# Changing an antibody Fv against a cupin type-2 domain-containing protein

The target, a cupin type-2 domain-containing protein: MFGNVKNEAGLLFNKGNFKLVKKILKKDEEIAKHNHEDEEIIFTVLKGKMEMFLNETEKHVLVPGDILHFDGINFINGSALEDSEVSVTLIKK

The starting Fv, with its heavy (HC) and light (LC) chains each numbered sequentially: VH: EVQLVQSGAEVKKPGSSVKVSCKASGYTFKNSVTHWVRQAPGQGLEWIGEINAFFDETKYNQKFKDRATLTVDKSTSTAYMELSSLRSEDTAVYYCARWASRSRKIRGGVWGQGTLVTVSS VL: DIQMTQSPSSVSASVGDRVTITCKASQSVGDFLAWYQQKPGKSPKLLIYKLLGRQSGVPSRFSDSGSGTDFTLTISSLQPEDFATYFCQQQYRPPYTFGGGTKVEIK

Folding the sequences together gives this model.
């Protein structure tokens, strides 16, 4: 097979140069503060609505179709404003 | 409401290993980072490492990277720290912790009560 | 590693005194600096994380200042419950290092 289709929560792809994680969050669940110093981050909202903070100060309210990119050296945290599904891609620099 | 509850005190011989547990409640453990810190008697605080349950990723203080192993059991909301090849200098109170962050529900950090590990012949 | 140098190592003070504790980082940590209080036999308690401010339940007599490499914790009017050891910690880069502590003792 040349392609792999997945739709479950968890670590969906783990290759040498990138990882992709899908997460399902209930309203008010959080993503705790963390960073990934050696990676570029692409954060995609698939369903719902997410409130995200970079370095505790830069706020983004994201809806389906929004894609947030940031250098992984920056700290990220956030919470689900409604039941949400997100994809997080981590790309090695 | 937000708590980290650690396993009880341990007495160990040099060269053995210890595994300390840290059970979380009152927050979404599977999306969180748990830190481990130790404090030798009468001494300051030393960061051992962290485990990110969202990505299943660890970071270690280089001092401990060959002896410390951090794991999680998401089904029981429990973090574990294992330290191997114990020496008398490893005698300390070991803490698990969550750092404070901006949060809609929970804004403060939380620390476990500490686990005394004594390494003696 | 980022070294955190805390001073003084101890201070003798009376109730009502103003107490100032300094913390210096070996390189810039921006505003990623936390202050903790620790009483004997207890785990550390976060007082202030600079990016978030003073934590819920922490009295307003505790304040902080500084950024980058030089940080100060001030207790404006010392109370009996404030006799404890205080630590700074940088949360900018691992290993997330702590200052050596400042023991605040009754005079």
């Amino acid at each position: 097979m040349f392609g792999n289709v997945k739709n479950e929560a968890g670590l969906l792809f783990n290759k040498g140069n990138f990882k992709l994680v899908k997460k399902i969050l209930k309203k008010d669940e959080e993503i705790a503060k963390h960073n990934h110093e050696d990676e570029e981050i692409i954060f995609t909202v698939l369903k719902g609505k997410m409130e995200m903070f970079l370095n505790e100060t830069e706020k983004h309210v994201l809806v389906p179709g929004d894609i947030l990119h940031f250098d992984g050296i920056n700290f990220i945290n956030g919470s689900a404003l409604e039941d949400s599904e997100v994809s997080v891609t981590l790309i090695k620099k | 409401e937000v708590q980290l509850v650690q396993s009880g005190a341990e007495v160990k011989k040099p060269g053995s290993s210890v595994k300390v547990s840290c059970k979380a409640s009152g927050y979404t453990f599977k999306n969180s980072v748990t830190h481990w810190v130790r404090q030798a008697p009468g001494q300051g605080l030393e960061w051992i490492g962290e485990i990110n349950a969202f990505f299943d990723e660890t970071k270690y203080n280089q001092k401990f990277k060959d002896r410390a192993t951090l794991t999680v059991d998401k089904s029981t909301s429990t973090a574990y720290m294992e330290l191997s090849s114990l020496r008398s200098e490893d005698t300390a109170v070991y803490y698990c912790a969550r750092w404070a962050s901006r949060s809609r529900k929970i804004r403060g950090g939380v620390w476990g009560q500490g686990t005394l590990v004594t390494v003696s012949s | 590693d980022i070294q955190m140098t805390q001073s003084p190592s101890s201070v003798s003070a009376s109730v009502g005194d103003r107490v100032t504790i300094t913390c210096k980082a070996s390189q810039s940590v921006g505003d990623f600096l936390a202050w903790y209080q620790q009483k004997p036999g207890k785990s550390p308690k976060l007082l202030i994380y600079k990016l978030l401010g003073r934590q819920s339940g922490v009295p307003s007599r505790f304040s902080d200042s500084g950024s980058g490499t030089d940080f100060t914790l001030t207790i404006s009017s010392l109370q009996p419950e404030d006799f404890a050891t205080y630590f700074c910690q940088q949360q900018y880069r691992p290993p997330y290092t702590f200052g050596g502590g400042t023991k605040v003792e009754i005079k």

All structures and outcomes here are predictions from a structural model, plausible but not verified by measurement.

## HC Lys59Tyr

What happens when tyrosine replaces HC Lys59 in CDR-H2? The mutant ranks lower than the starting design, which remains the reference. The lysine hydrogen-bonds to target Asn35 and forms a salt bridge with target Glu37, whereas tyrosine only grazes target His36. Losing these polar links probably outweighs the contacts gained elsewhere.

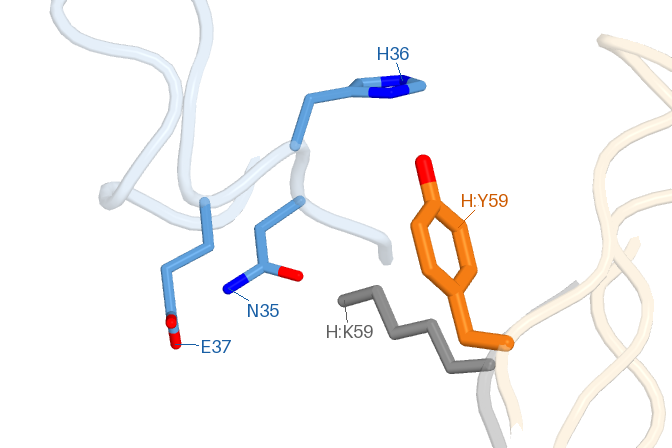
HC Lys59Tyr, with the old side chain in gray, the new one in orange, and target Asn35, His36 and Glu37 in blue. These views use one predicted model apiece and draw its polar contacts as dashes; the text counts only contacts that most of the models share.

## LC Leu51Pro

How does proline fare in place of LC Leu51 in CDR-L2? The change is computed to be favorable, and this mutant becomes the reference. Both residues rest against target Glu56, but that glutamate now also gains a hydrogen bond from LC Tyr49 and packing from HC Arg102. Meanwhile, LC Arg93 takes over the salt bridge to target Glu37 from HC Lys59. Proline restricts the backbone, which may settle its neighbors around the glutamate it touches.

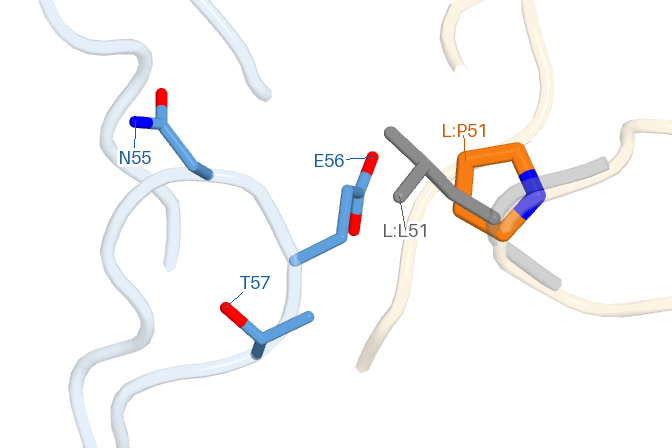
LC Leu51Pro beside target Asn55, Glu56 and Thr57.

## HC Asn31Val

What does HC Asn31Val do in CDR-H1? It scores below the reference. Valine keeps the backbone hydrogen bond with target Ala32, but merely leans on target Glu30, whose backbone the asparagine hydrogen-bonds. The bond from LC Tyr49 to target Glu56 also disappears. This site seems to suit a side chain that can donate a hydrogen bond.

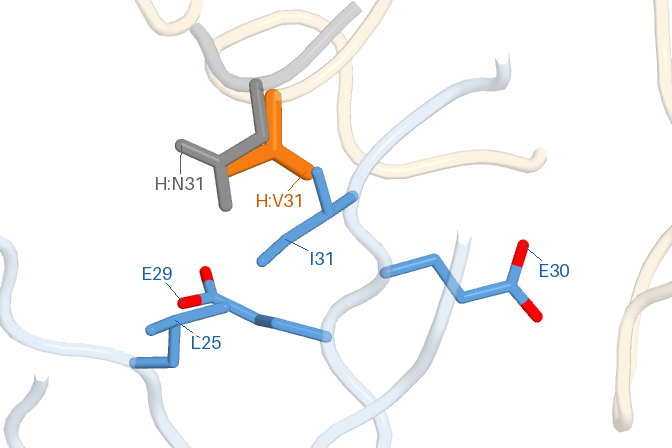
HC Asn31Val near target Leu25, Glu29, Glu30 and Ile31.

## HC Lys59Phe

What follows from putting phenylalanine at HC Lys59? The predicted effect is strongly negative. The hydrogen bonds to target Asn35 vanish, and the ring finds no lasting partner. As with tyrosine, an aromatic ring appears unable to stand in for a flexible, charged side chain beside this polar target loop.

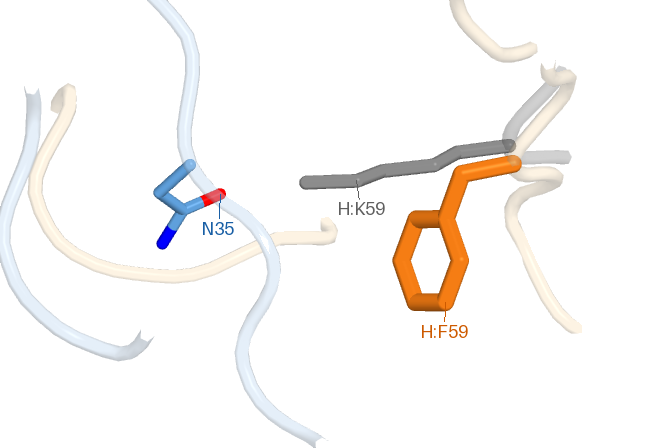
HC Lys59Phe with target Asn35.

## LC Tyr49Trp

How does tryptophan compare with the framework residue LC Tyr49? The mutant is inferior by the score. Tyrosine hydrogen-bonds to target Lys33 and Glu56, while tryptophan lies against target Glu56 and Phe75 and makes neither bond. LC Gln91 also loses its bond to target Lys33. The tyrosine hydroxyl is probably worth more here than extra ring surface.

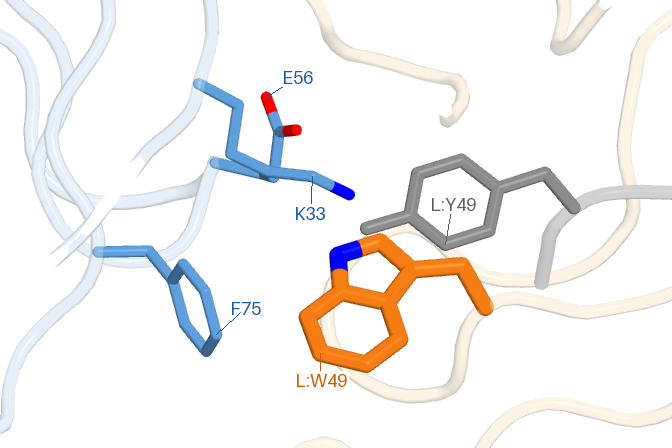
LC Tyr49Trp among target Lys33, Glu56 and Phe75.

## HC Ala53Ile and HC Arg104Ala

What comes of pairing HC Ala53Ile with HC Arg104Ala? The mutant ranks about level with the reference, and neither change is kept. HC position 53 has little contact before or after. In CDR-H3, removing the arginine costs a salt bridge with target Asp28 and packing against target Leu81, leaving a faint touch on target Glu30. The arginine's contacts may be dispensable, unless the isoleucine compensates.

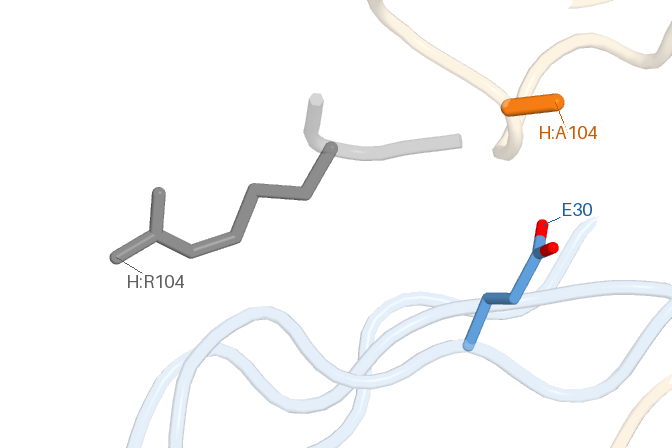
HC Arg104Ala near target Glu30, with the old binder laid onto the new pose.

## HC Ser103Val and LC Tyr92Leu

Where does a mutant with HC Ser103Val and LC Tyr92Leu land? Its predicted effect is neutral, so the reference stands. Valine sits more fully against target Glu30 than serine does, and LC position 92 only brushes target Phe75 either way. Elsewhere, HC Ala100 loses its backbone bond to target Lys33, and LC Arg93 leaves target Ile73. Gains and losses may simply cancel.

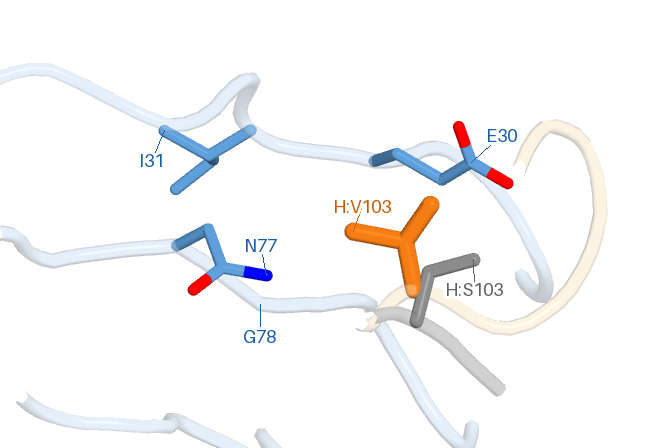
HC Ser103Val with target Glu30, Ile31, Asn77 and Gly78.

## HC Lys105Arg and LC Phe32Tyr

What is the effect of HC Lys105Arg together with LC Phe32Tyr? The pair is computed to be unfavorable. Arginine stays against target Asp28 and adds a backbone hydrogen bond to target Glu30. Tyrosine stays against target Phe75 and trades packing on target Asn55 for a hydrogen bond. Although HC Ala100 loses its bond to target Lys33, that also happens in the two neutral mutants, so the contacts do not explain the drop.

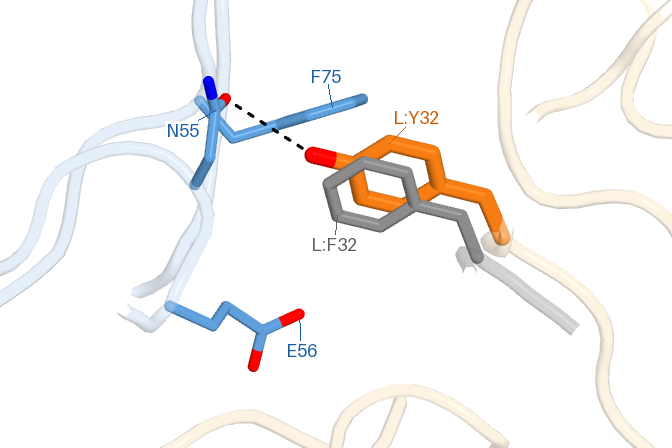
LC Phe32Tyr beside target Asn55, Glu56 and Phe75.

## HC Phe55Leu and LC Phe32Tyr

What if LC Phe32Tyr comes with HC Phe55Leu instead? This mutant ranks far lower than the reference. HC Phe55 in CDR-H2 nestles among target Val21, His34, His36, Val88 and Leu90. Leucine gains a backbone bond to target Lys19 but no longer reaches target His34 or Leu90, while the tyrosine behaves as before. Poorer filling of this largely hydrophobic site is a likely cause, though neither change is tested alone.

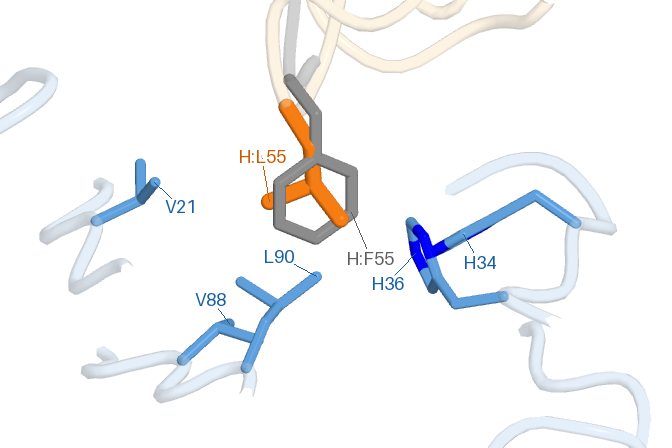
HC Phe55Leu among target Val21, His34, His36, Val88 and Leu90.

## HC Ser101Lys and HC Arg104Tyr

How does the design respond to HC Ser101Lys and HC Arg104Tyr, both in CDR-H3? It scores far below the reference. Beforehand, the serine lies against target Lys33 and the arginine engages target Asp28 and Leu81. The mutant cannot be placed reliably on the target, so its contacts are unknown. A lysine beside target Lys33 could bring crowding and charge repulsion, but that is conjecture.

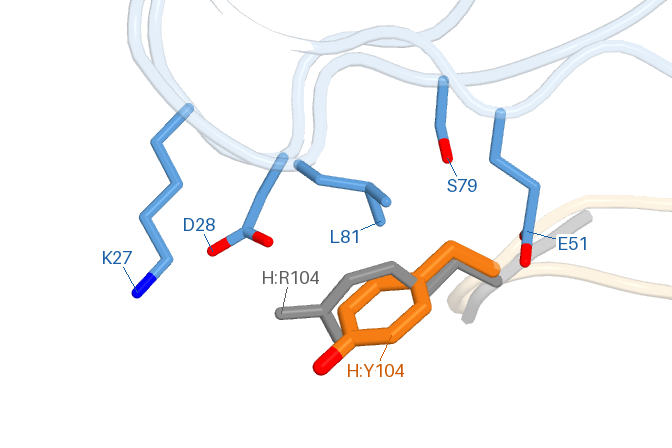
HC Arg104Tyr with target Lys27, Asp28, Glu51, Ser79 and Leu81.

## HC Phe55Ser and LC Tyr92Val

What results from combining HC Phe55Ser and LC Tyr92Val? The combination is computed to be highly unfavorable. Serine keeps none of the phenylalanine's packing, and neighboring HC Phe54 gives up target Ile31 and its backbone bond to target Lys23 while picking up target Val21. LC position 92 still only skims target Phe75, so suspicion falls on the HC change.

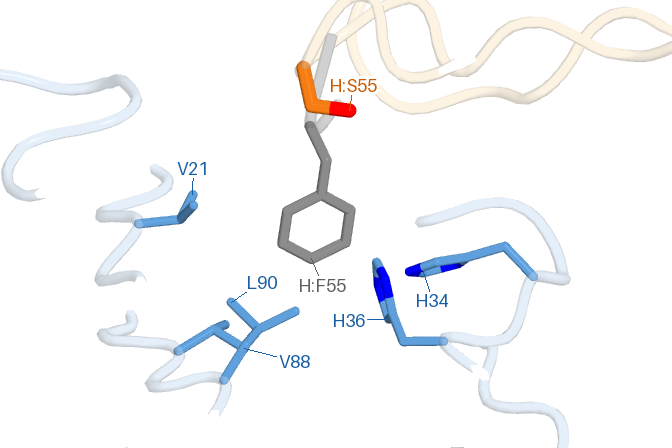
HC Phe55Ser facing target Val21, His34, His36, Val88 and Leu90.

## HC Arg102Pro and LC Phe32Trp

How do HC Arg102Pro and LC Phe32Trp perform together? They are far inferior by the score. In CDR-H3, the arginine lies along target Phe53 and Glu56, with backbone hydrogen bonds to target Glu56 and Asn77. Proline offers only packing against target Asn77. In CDR-L1, tryptophan preserves the old contacts and adds a bond to target Glu56. Proline, which lacks both reach and a backbone NH, is the likelier cause, although the pair leaves this unproven.

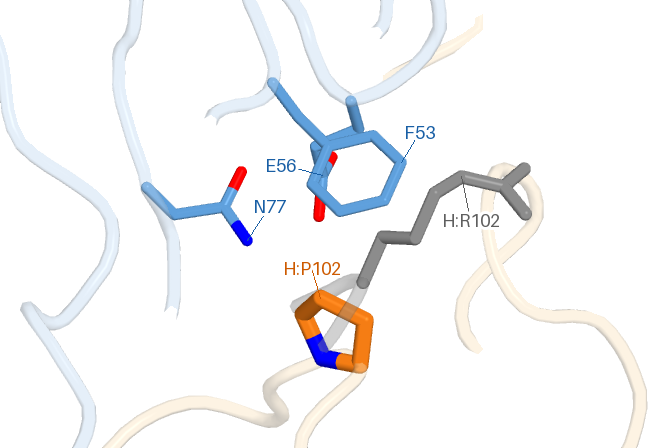
HC Arg102Pro with target Phe53, Glu56 and Asn77.

## HC Phe55Ser

What does HC Phe55Ser do by itself? It ranks far lower than the reference. Again the serine has no stable contact, and HC Phe54 switches partners in the same way. This change is therefore enough for a large drop without LC Tyr92Val, presumably because a small polar side chain cannot cover target Val21, Val88 and Leu90.

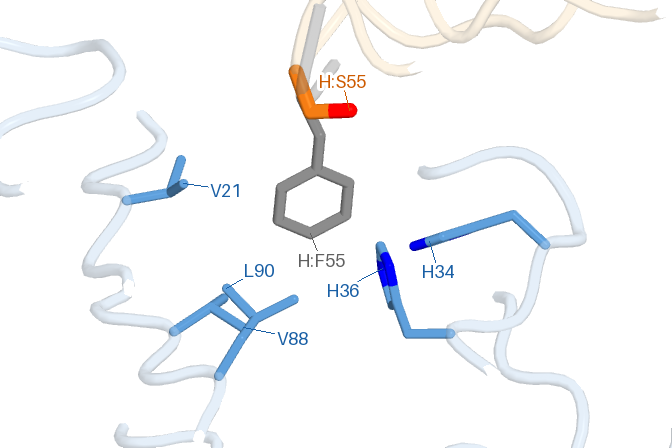
HC Phe55Ser and target Val21, His34, His36, Val88 and Leu90.

## LC Gln91Tyr

What happens when LC Gln91 in CDR-L3 becomes tyrosine? The predicted effect is large and negative. Glutamine hydrogen-bonds to target Lys33, whereas tyrosine makes only glancing contact with target Lys33 and Phe75. HC Arg102 also loses its bond to target Asn77, and HC Arg104 leaves target Leu81. The bulky ring may both remove a partner for the lysine and disturb CDR-H3.

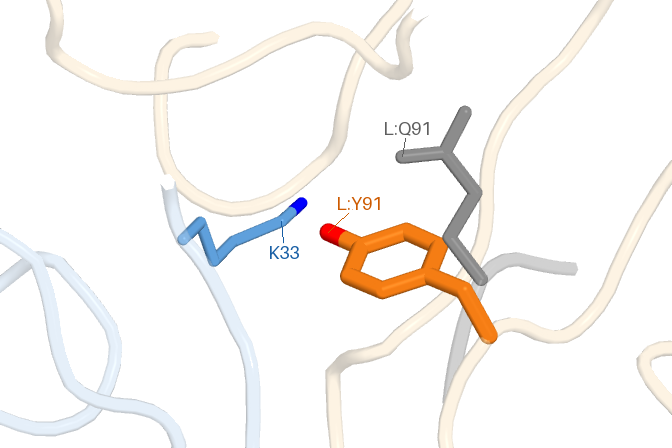
LC Gln91Tyr next to target Lys33.

## HC Thr28Ser and HC Phe54Ala

Where do HC Thr28Ser and HC Phe54Ala take the design? The mutant scores above the reference and replaces it. In CDR-H1, serine stays against target Glu29 and adds a hydrogen bond to it. In CDR-H2, alanine gives up most of the phenylalanine's contact with target Lys23 and Ile31. HC Asn31 now meets both of those residues and bonds to target Glu29, releasing the backbone of target Glu30.

Removing the ring may make room for this polar network, though the two changes cannot be credited separately. The gain comes despite HC Phe55 losing touch with target His34.

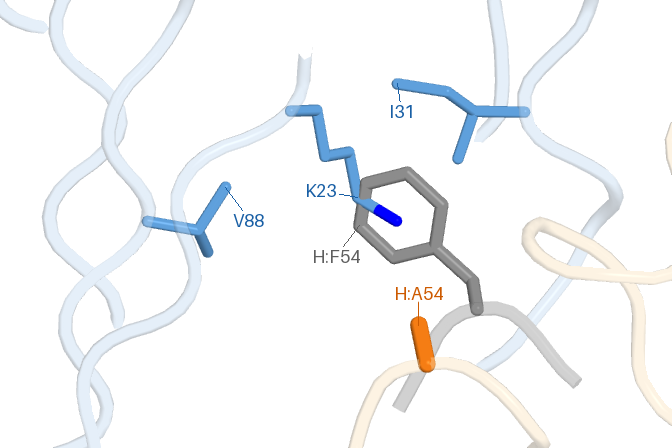
HC Phe54Ala near target Lys23, Ile31 and Val88.

## LC Asp31Asn

What does LC Asp31Asn do in CDR-L1? The mutant scores about the same as the reference and is not carried forward. Neither residue has a persistent contact with the target, which suggests that this charge matters little to the interface.

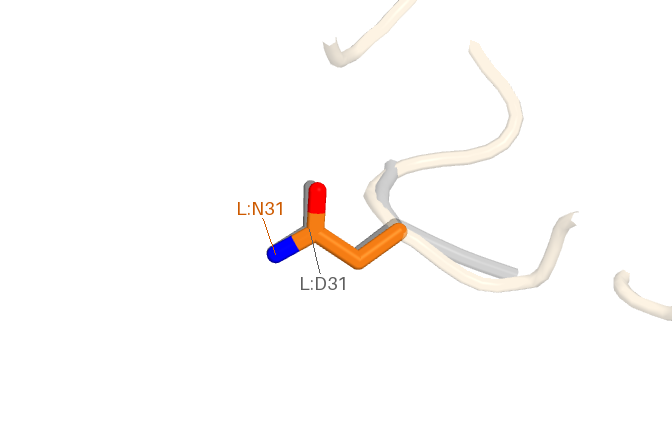
LC Asp31Asn, with no target residue close enough to draw.

## HC Ala53Pro

How does proline fare in place of HC Ala53 in CDR-H2? It is superior by the score, and the change is kept. Neither residue steadily touches the target, and the only new contact is between HC Ser101 and target Asn77. Proline may hold the loop carrying HC Phe55 in a useful shape, but the contacts alone do not account for the result.

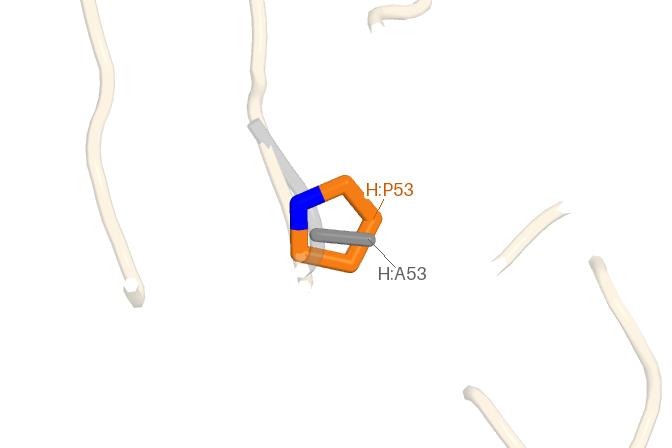
HC Ala53Pro, with no target residue near enough to show.

## The resulting design

The best design carries LC Leu51Pro, HC Thr28Ser, HC Phe54Ala and HC Ala53Pro. It ranks far higher than the start, and its interface is predicted with confidence.

Its sequence: VH: EVQLVQSGAEVKKPGSSVKVSCKASGYSFKNSVTHWVRQAPGQGLEWIGEINPAFDETKYNQKFKDRATLTVDKSTSTAYMELSSLRSEDTAVYYCARWASRSRKIRGGVWGQGTLVTVSS VL: DIQMTQSPSSVSASVGDRVTITCKASQSVGDFLAWYQQKPGKSPKLLIYKPLGRQSGVPSRFSDSGSGTDFTLTISSLQPEDFATYFCQQQYRPPYTFGGGTKVEIK

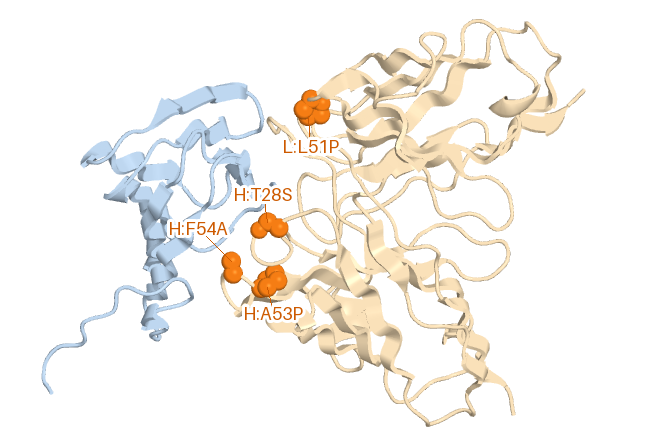
The whole final complex, with the target in pale blue, the binder in pale orange and the side chains that differ from the start as orange spheres.

## What this target wants from a binder

The predictions favor a large hydrophobic side chain at HC position 55, where phenylalanine covers target Val21, His36, Val88 and Leu90. Elsewhere they favor specific polar partners: HC Lys59 for target Asn35 and Glu37, LC Tyr49 and LC Gln91 for target Lys33, and HC Ser28 and HC Asn31 for target Glu29. HC Arg102 also appears to carry the interface at target Phe53, Glu56 and Asn77, although it is changed only as part of a pair.

Proline is favored at LC position 51 and HC position 53, where the replaced residues make no hydrogen bonds to the target. A small residue at HC position 54 is favored at least alongside HC Ser28.

The predictions argue against shrinking HC Phe55, placing aromatic rings at HC Lys59 or LC Gln91, and trading the hydrogen bonds of HC Asn31 or LC Tyr49 for packing. With less certainty, they also argue against proline at HC position 102, larger rings at LC position 32, and HC Ser101Lys combined with HC Arg104Tyr.